The target is Immunity protein 10 from Flavobacteriales, or possibly one domain of it.

Target sequence: MDFIAKEISISDEGFGITISICQKEDKYNPNIDLSFEEIVNSMGKYILLQKTYAEDEFETDYYYFESHDKDNCGELDDYEIVLSHSEFIIKAPNFKYKIGIDSDSILFDELKQALQYFTKDKGKLIVL

Starting nanobody, numbered sequentially rather than by an antibody scheme: EVQLVESGGGLVQAGGSLRLSCVASGIPEMRFAVAWYRQPPGNERDWVATIPYLRGYSADSVKGRFTVSRDNAKNTLYLQMNSLEPEDTATYYCWDKIRSIWGQGTLVTVSS

Structure prediction before any mutation:
């Protein structure tokens, strides 16, 4: 177990879809003026998946991964995701993350749908 | 060689929208510490917005109007500016804290 997630976020920003799984809950308070450096230094363990949509028929969608480990970032090519109500696992040739999650049925279904969309044309999703 | 290049600035009427881009070259990713700043005429540079990993953060003066996002495929940081006001007139810069690099800036002029 690499970490236990306290926050999962899914967003679609027009250019692509982003999924993040984070050890720390975001407790940003707009009434406290944190410096840019303080925000960056408050980051815990995390992973981020982003699928950027192709702009025309001569391009393909781009699959991006990053984590708190600076060496484990870049384009995803060959990967598998295993999802259950209690764990998220991603495996790629150069890295593997096993993340504890505490999902209810609503969160689980949202994450499952996002991952199905993320893995539709590349990679593999196994739901347990 | 690492370079940040802003674009998308221009003249816009109050209430209008613009989207700024900050493209990083020579950097494989923009994670952690690339942010938007702006410098109003005759004033100091002020922080505007950043997205360190998943959630965007913005200054109170632009909260709800400006949204920051990151496109990792293109090494691009976006600033979507809606409901522009004349006081938003400034040169907008992106800044990479890790590498201590500023872009050249892009001018935004909001007319009343």

Every statement about binding rests on a prediction of the interface, so structures and outcomes alike are computed, not measured.

The first variant carries Ser58Tyr in the binder's CDR2, and predicted binding is essentially unchanged. Neither the small serine nor the much larger tyrosine holds a steady contact with the target, so the ring apparently has nothing to contribute here. The starting design remains the parent.

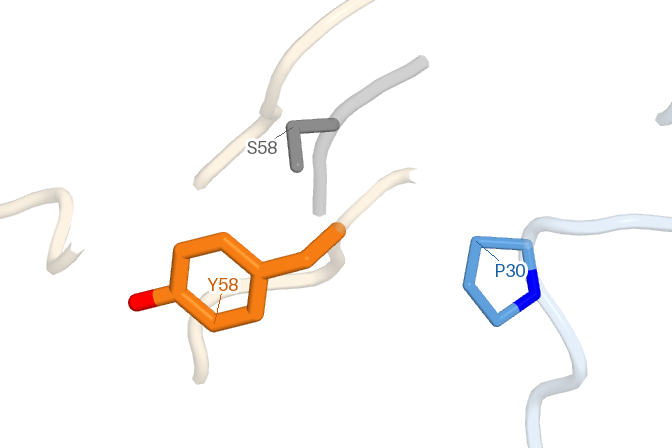
Ser58Tyr is shown with target Pro30, the old side chain in gray, the new one in orange and the target in blue. These views use one predicted model apiece and draw its polar contacts as dashes; the discussion ignores those that don't recur across predictions.

Leu54Phe, also in CDR2, outperforms the parent in silico. Leucine touches Ser20 and Cys22 in the target's strands. Phenylalanine keeps these contacts and extends to target Met43, Tyr46 and Leu48, while binder Tyr57 picks up target Pro30. A broad, nonpolar ring probably fills this largely hydrophobic site between strands and helix better than leucine does. This variant becomes the parent.

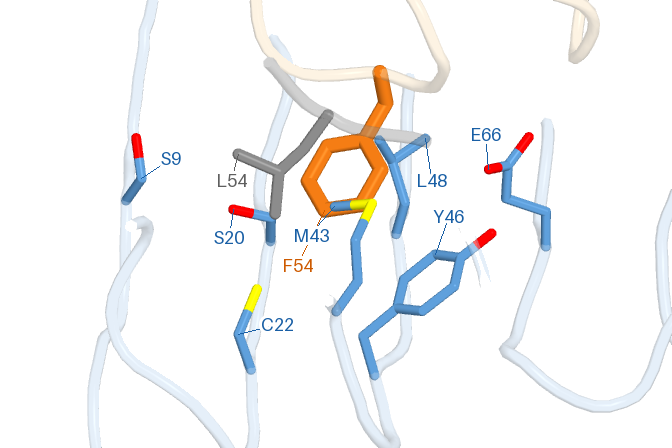
Leu54Phe is shown with target Ser20, Cys22, Met43, Tyr46 and Leu48.

With Ile98Tyr in CDR3, the predicted effect is negative. Isoleucine rests against Phe36 on the target's helix, whereas tyrosine finds no steady partner. The binder's framework also suffers: Ser69 leaves target Phe15, and Arg70 loses its salt bridge to target Glu66. These distant losses suggest that the ring disturbs how the whole binder sits. Ile98 stays.

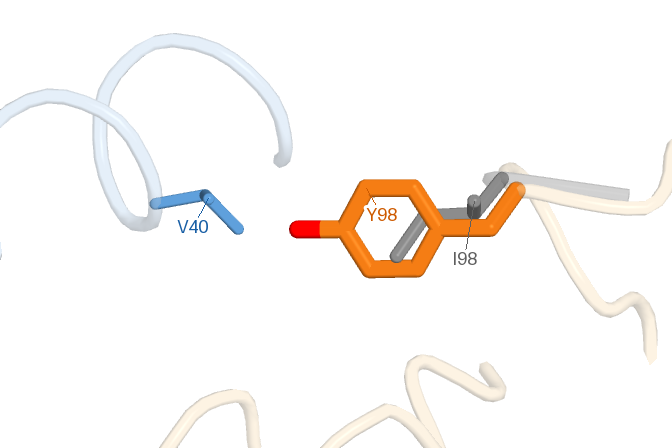
Ile98Tyr is shown with target Val40, the old binder laid onto the new pose.

Phe54Pro makes the binder far less likely to bind, by the model. The parent's ring spans target Ser20, Cys22, Met43, Tyr46 and Leu48, but the variant cannot be placed on the target with confidence, so its contacts are unknown. Proline is much shorter and restricts the backbone, and either property could be responsible. The parent keeps Phe54.

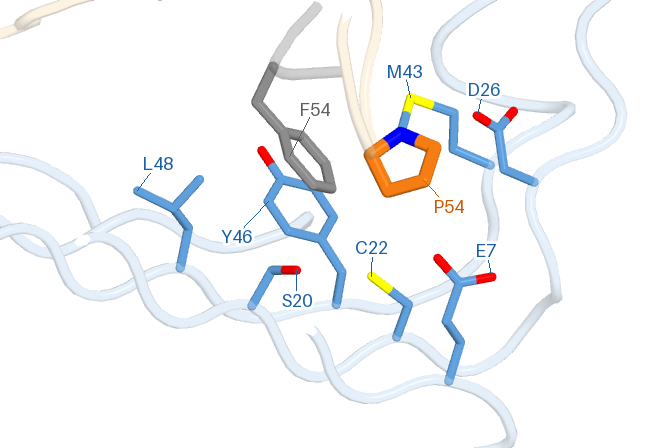
Phe54Pro is laid onto the parent's pose, with target residues including Ser20, Cys22, Met43, Tyr46 and Leu48.

Next door in CDR2, Tyr53Lys reduces predicted binding. Tyrosine lies against target Val40, Met43 and Tyr46 and forms a hydrogen bond with the last of these. Lysine still reaches Met43 and Tyr46 but gives up Val40 and the hydrogen bond, and binder Tyr57 loses target Pro30. A thin, charged chain is probably a poor substitute for a ring on this hydrophobic surface, and the mutation is dropped.

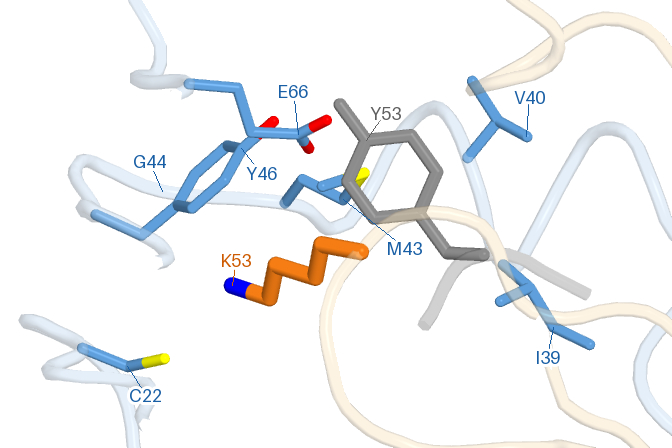
Tyr53Lys is shown with target residues including Ile39, Val40, Met43 and Tyr46.

Ile98Trp underperforms the parent in silico. Like tyrosine, tryptophan fails to keep isoleucine's contact with target Phe36. Binder Pro52 also parts from target Ile39, and binder Ser69 from target Phe15. Tryptophan is amply hydrophobic, so the likelier trouble is the bulk and rigidity of an aromatic side chain. Isoleucine is retained.

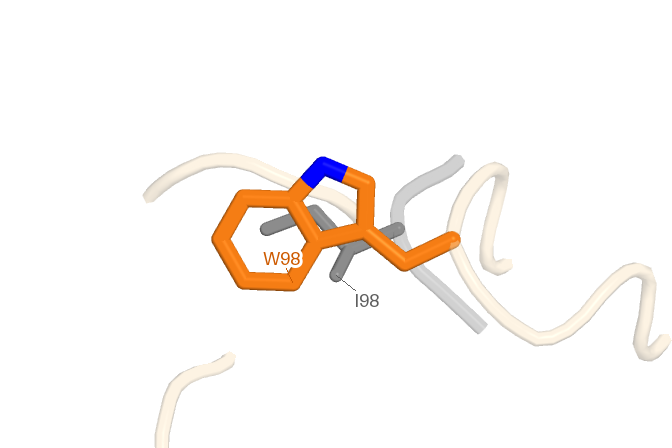
Ile98Trp is shown with the old binder laid onto the new pose and no target residue near enough to draw.

For Tyr57Phe in CDR2, predicted binding is reduced. The tyrosine forms a hydrogen bond with target Asp26 and touches Asp26, Tyr28 and Pro30, all in a loop. Without the hydroxyl, the ring contacts only target Tyr28 and Ile39.

Elsewhere, binder Trp47 loses target Pro30, binder Pro52 loses target Tyr28, and binder Lys97 trades its salt bridge to target Asp33 for contact with Phe36. In this parent the hydroxyl may help position the binder along the loop. Tyr57 stays.

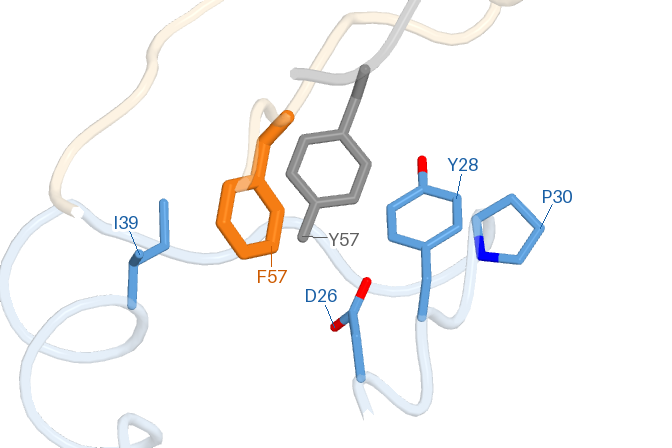
Tyr57Phe is shown with target Asp26, Tyr28, Pro30 and Ile39.

In CDR1, Arg31Ser has a negative predicted effect. The long arginine reaches target Glu66 and Cys73, while serine makes no steady contact, although binder Asp71 gains some packing against target Thr52. Lost reach is one possible cause, but serine may also alter the flexibility of the loop, and this comparison cannot separate the two. The parent is unchanged.

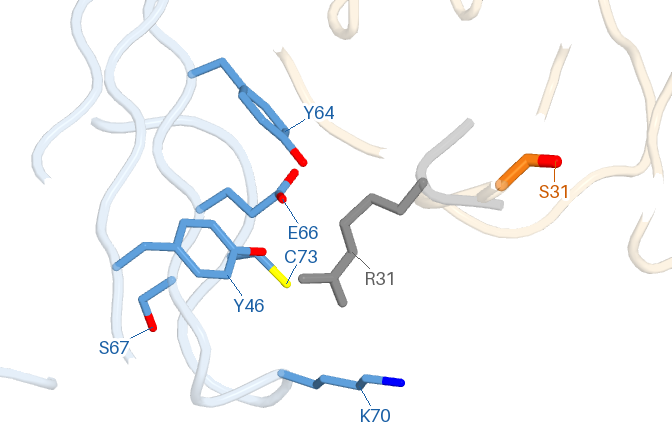
Arg31Ser is shown with target residues including Glu66, Ser67, Lys70 and Cys73.

Pro52Tyr in CDR2 improves predicted binding. Proline touches target Tyr28 and Ile39, and tyrosine touches only Ile39 in this structure, so the contacts do not explain the gain. The larger side chain may cover the helix more fully, or removing proline may let the binder's loop settle differently. The new parent carries Pro52Tyr + Leu54Phe.

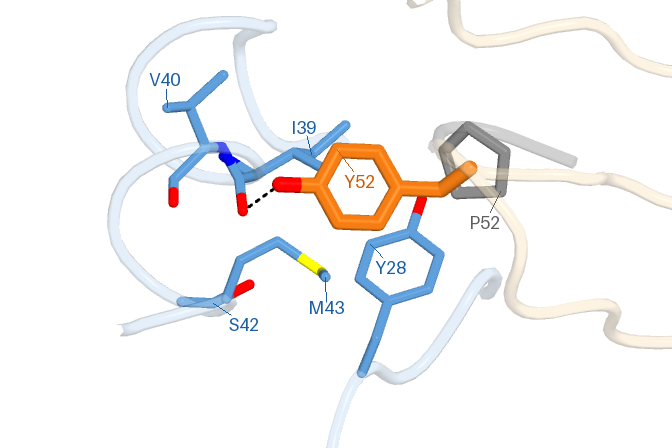
Pro52Tyr is shown with target Tyr28, Ile39, Val40, Ser42 and Met43.

Tyr52Val is less likely to bind than this parent, by the model. Valine keeps target Ile39 and adds Tyr28, the same partners proline had, while binder Arg55 loses target Met43. Since both compact residues trail tyrosine, side-chain size seems a better explanation than the mere removal of proline. Touching more residues need not mean fitting better. Tyr52 is kept.

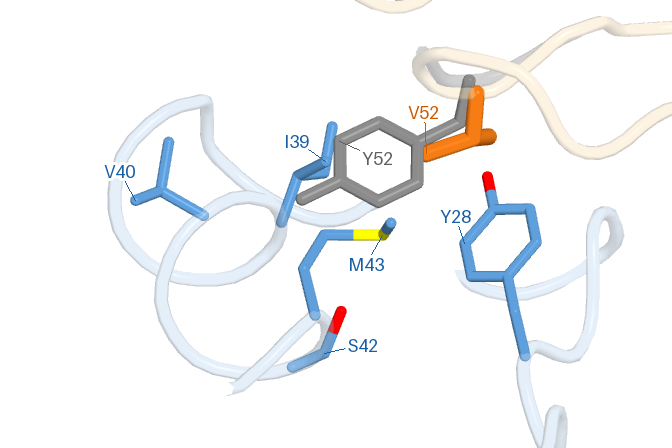
Tyr52Val is shown with target Tyr28, Ile39, Val40, Ser42 and Met43.

With Arg55Gly in CDR2, predicted binding is sharply reduced. Arginine forms a salt bridge with target Glu7, donates a hydrogen bond to the backbone of target Lys24, and lies along target Asp26 and Met43. Glycine only grazes Asp26. Binder Tyr53 also loses target Val40, though binder Asn72 gains packing against target Gln50.

A long, positive side chain appears well matched to this acidic patch, and glycine may loosen the loop as well. Arg55 remains in the parent.

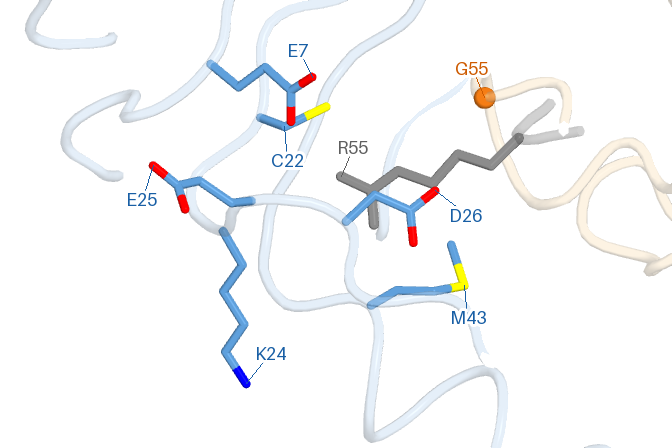
Arg55Gly is shown with target residues including Glu7, Lys24, Asp26 and Met43.

Phe54His underperforms in silico. Histidine keeps target Ser20 and Leu48 but loses phenylalanine's contacts with Cys22, Met43 and Tyr46. Its ring is aromatic, but smaller and more polar, which suggests that the site needs hydrophobic surface as well as a flat shape. The mutation is not carried forward.

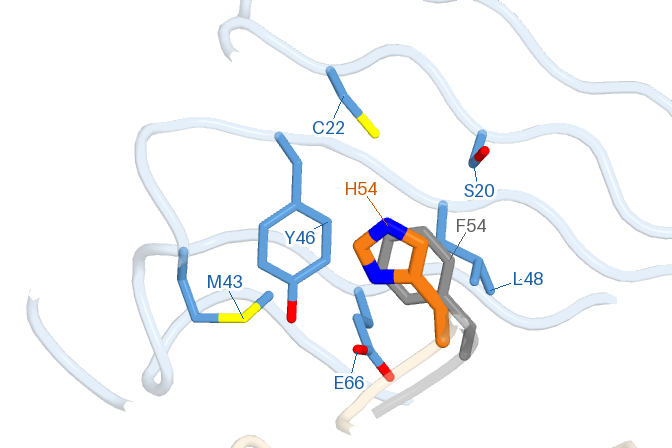
Phe54His is shown with target Ser20, Cys22, Met43, Tyr46 and Leu48.

The predicted effect of Phe54Asp is strongly negative. Aspartate forms a hydrogen bond with target Ser20 and touches Leu48, but abandons Cys22, Met43 and Tyr46. Binder Tyr53 loses target Val40 and binder Arg55 loses target Met43, while binder Phe32 picks up both. A hydrogen bond probably cannot repay the lost packing and the cost of placing a charge among nonpolar side chains. Phe54 stays.

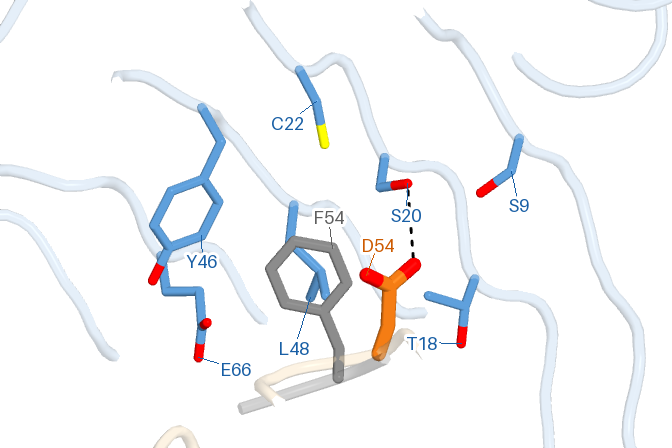
Phe54Asp is shown with target residues including Ser20, Cys22, Tyr46 and Leu48.

Arg31Pro in CDR1 is more likely to bind, by the model. In the current parent, arginine touches target Glu66 and Lys70 and forms a hydrogen bond with the backbone of target Ser67. Proline has no steady contact, and binder Tyr53 loses target Val40, so the contacts offer no explanation.

Serine also gave up arginine's contacts, in an earlier parent, and fared worse. The benefit may therefore be particular to proline, perhaps because it stiffens CDR1 in a useful shape. The parent is now Arg31Pro + Pro52Tyr + Leu54Phe.

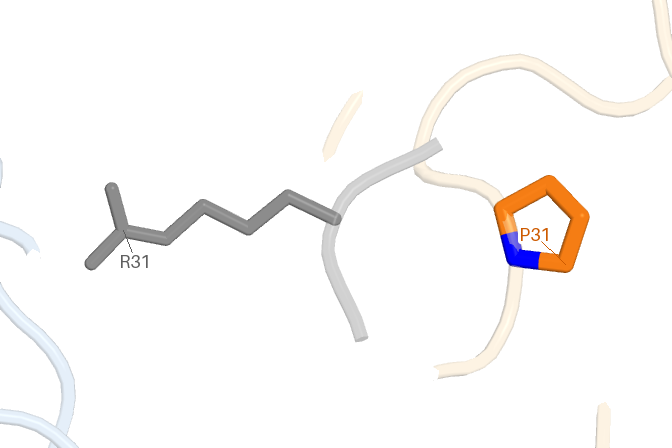
Arg31Pro is shown with the old binder laid onto the new pose and no target residue within drawing range.

Phe54Pro, tested in this new background, underperforms by a wide margin in silico. This time contacts can be read: of phenylalanine's partners, proline retains only target Leu48. Neighboring binder Tyr53 leaves target Ile39 and Met43 and meets target Glu66 instead. The mutation seems both to vacate the hydrophobic site and to pull its neighbor off the helix. The parent stands.

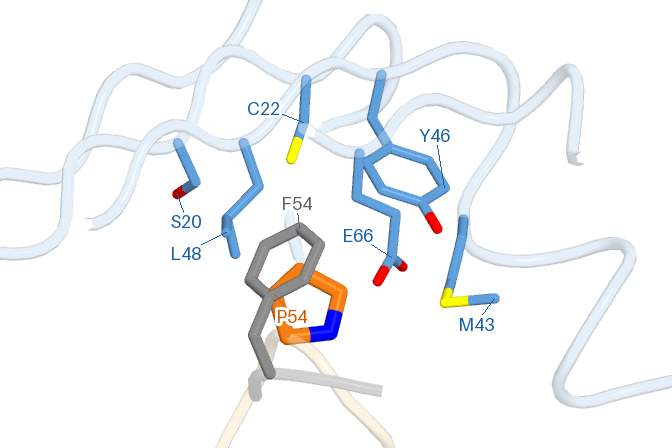
Phe54Pro is shown with target Ser20, Cys22, Met43, Tyr46, Leu48 and Glu66.

Phe32Leu in CDR1 leaves predicted binding about where it was. Phenylalanine touches Phe36 and Ile39 on the target's helix. Leucine keeps only Phe36, while binder Tyr53 gains target Tyr46. A smaller hydrophobic residue seems adequate here, but without a gain the parent keeps Phe32.

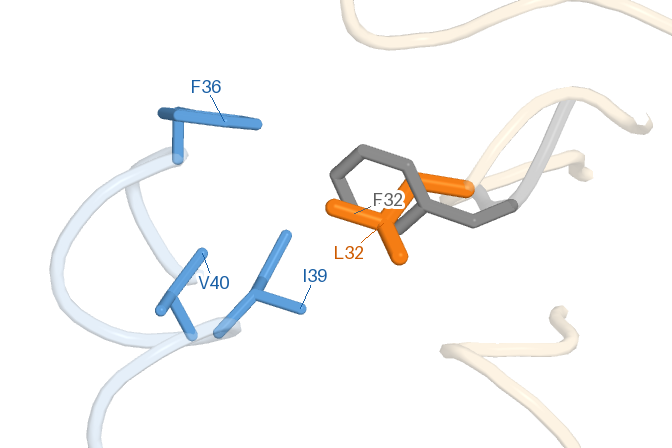
Phe32Leu is shown with target Phe36, Ile39 and Val40.

When Tyr57Phe is made in the current parent, the predicted effect is neutral. The hydrogen bond and packing with target Asp26 disappear, and the ring stays against target Tyr28. Unlike the earlier Tyr57Phe variant, this one loses nothing elsewhere, which suggests that the hydroxyl's value depends on the rest of the binder. Tyrosine is retained.

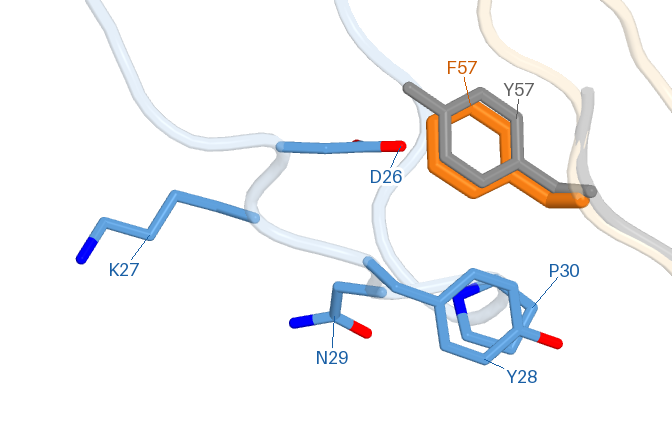
Tyr57Phe is shown with the target loop from Asp26 to Pro30.

Tyr52Arg performs on a par with the parent in silico. Tyrosine here contacts target Tyr28 and Ile39. Arginine keeps Ile39 and exchanges Tyr28 for target Leu34 and a hydrogen bond to the backbone of target Asn31. Its long stem can supply nonpolar contact while its tip finds a polar partner. Together with the proline and valine results, this suggests that reach matters more than aromaticity. Tyr52 stays.

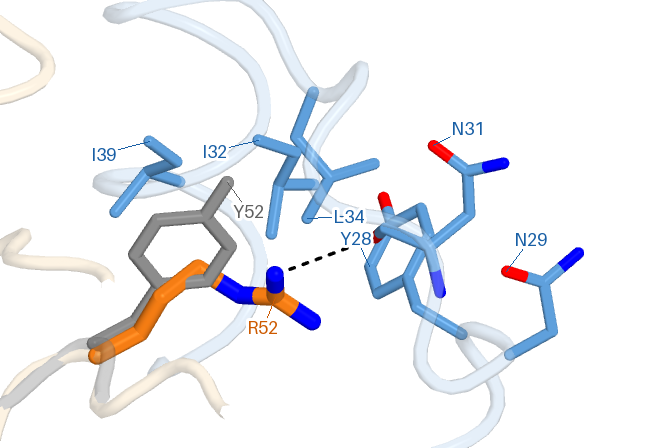
Tyr52Arg is shown with target residues including Tyr28, Asn31, Leu34 and Ile39.

With Ile98Met in CDR3, predicted binding is effectively unchanged. Methionine touches target Phe36 just as isoleucine does. A flexible, nonpolar chain apparently preserves the contact that the rigid rings of tyrosine and tryptophan could not. The parent keeps Ile98.

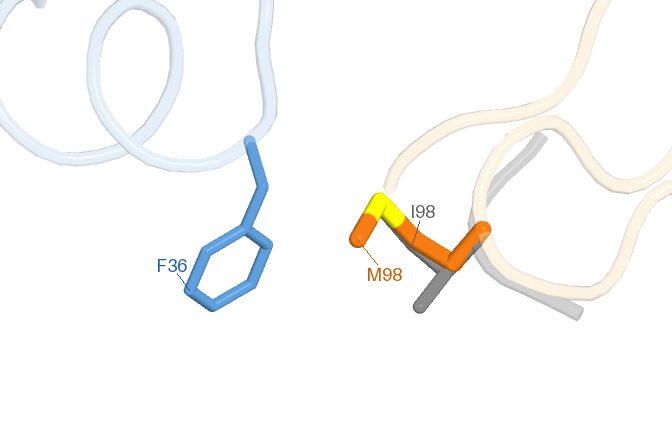
Ile98Met is shown with target Phe36.

The best design overall is Arg31Pro + Pro52Tyr + Leu54Phe. Its interface is predicted with confidence, and by the model it is far more likely to bind than the starting nanobody.

Final sequence: EVQLVESGGGLVQAGGSLRLSCVASGIPEMPFAVAWYRQPPGNERDWVATIYYFRGYSADSVKGRFTVSRDNAKNTLYLQMNSLEPEDTATYYCWDKIRSIWGQGTLVTVSS

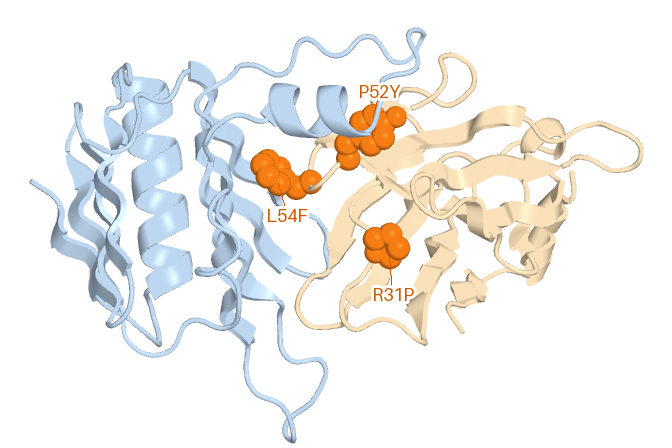
The final complex is shown with the target in pale blue, the binder in pale orange and the mutated side chains as orange spheres.

Against this target, the predictions favor an interface built around CDR2. Binder position 54 does best with a large, nonpolar ring against target Ser20, Cys22, Met43, Tyr46 and Leu48, and position 55 with arginine reaching target Glu7 and the Lys24 to Asp26 loop. Position 53 prefers tyrosine to lysine beside target Met43. Position 52 favors a long side chain, tyrosine or arginine, over target Ile39. At position 57 a ring lies against target Tyr28, and tyrosine is the safer choice because its hydroxyl matters in one background.

Around target Phe36, the model accepts phenylalanine or leucine at binder position 32 and isoleucine or methionine at 98. It favors proline at 31, despite the lack of a steady contact, and is indifferent to serine or tyrosine at 58. The binder's framework also contributes: residues 69 to 74 and Tyr78 meet a target surface that includes Phe15, Gln50, Thr52 and Glu55, although no variant tests them.

The predictions argue most strongly against proline or aspartate at binder position 54 and glycine at 55. They also disfavor histidine at 54, lysine at 53, compact residues at 52, serine at 31 and bulky aromatics at 98.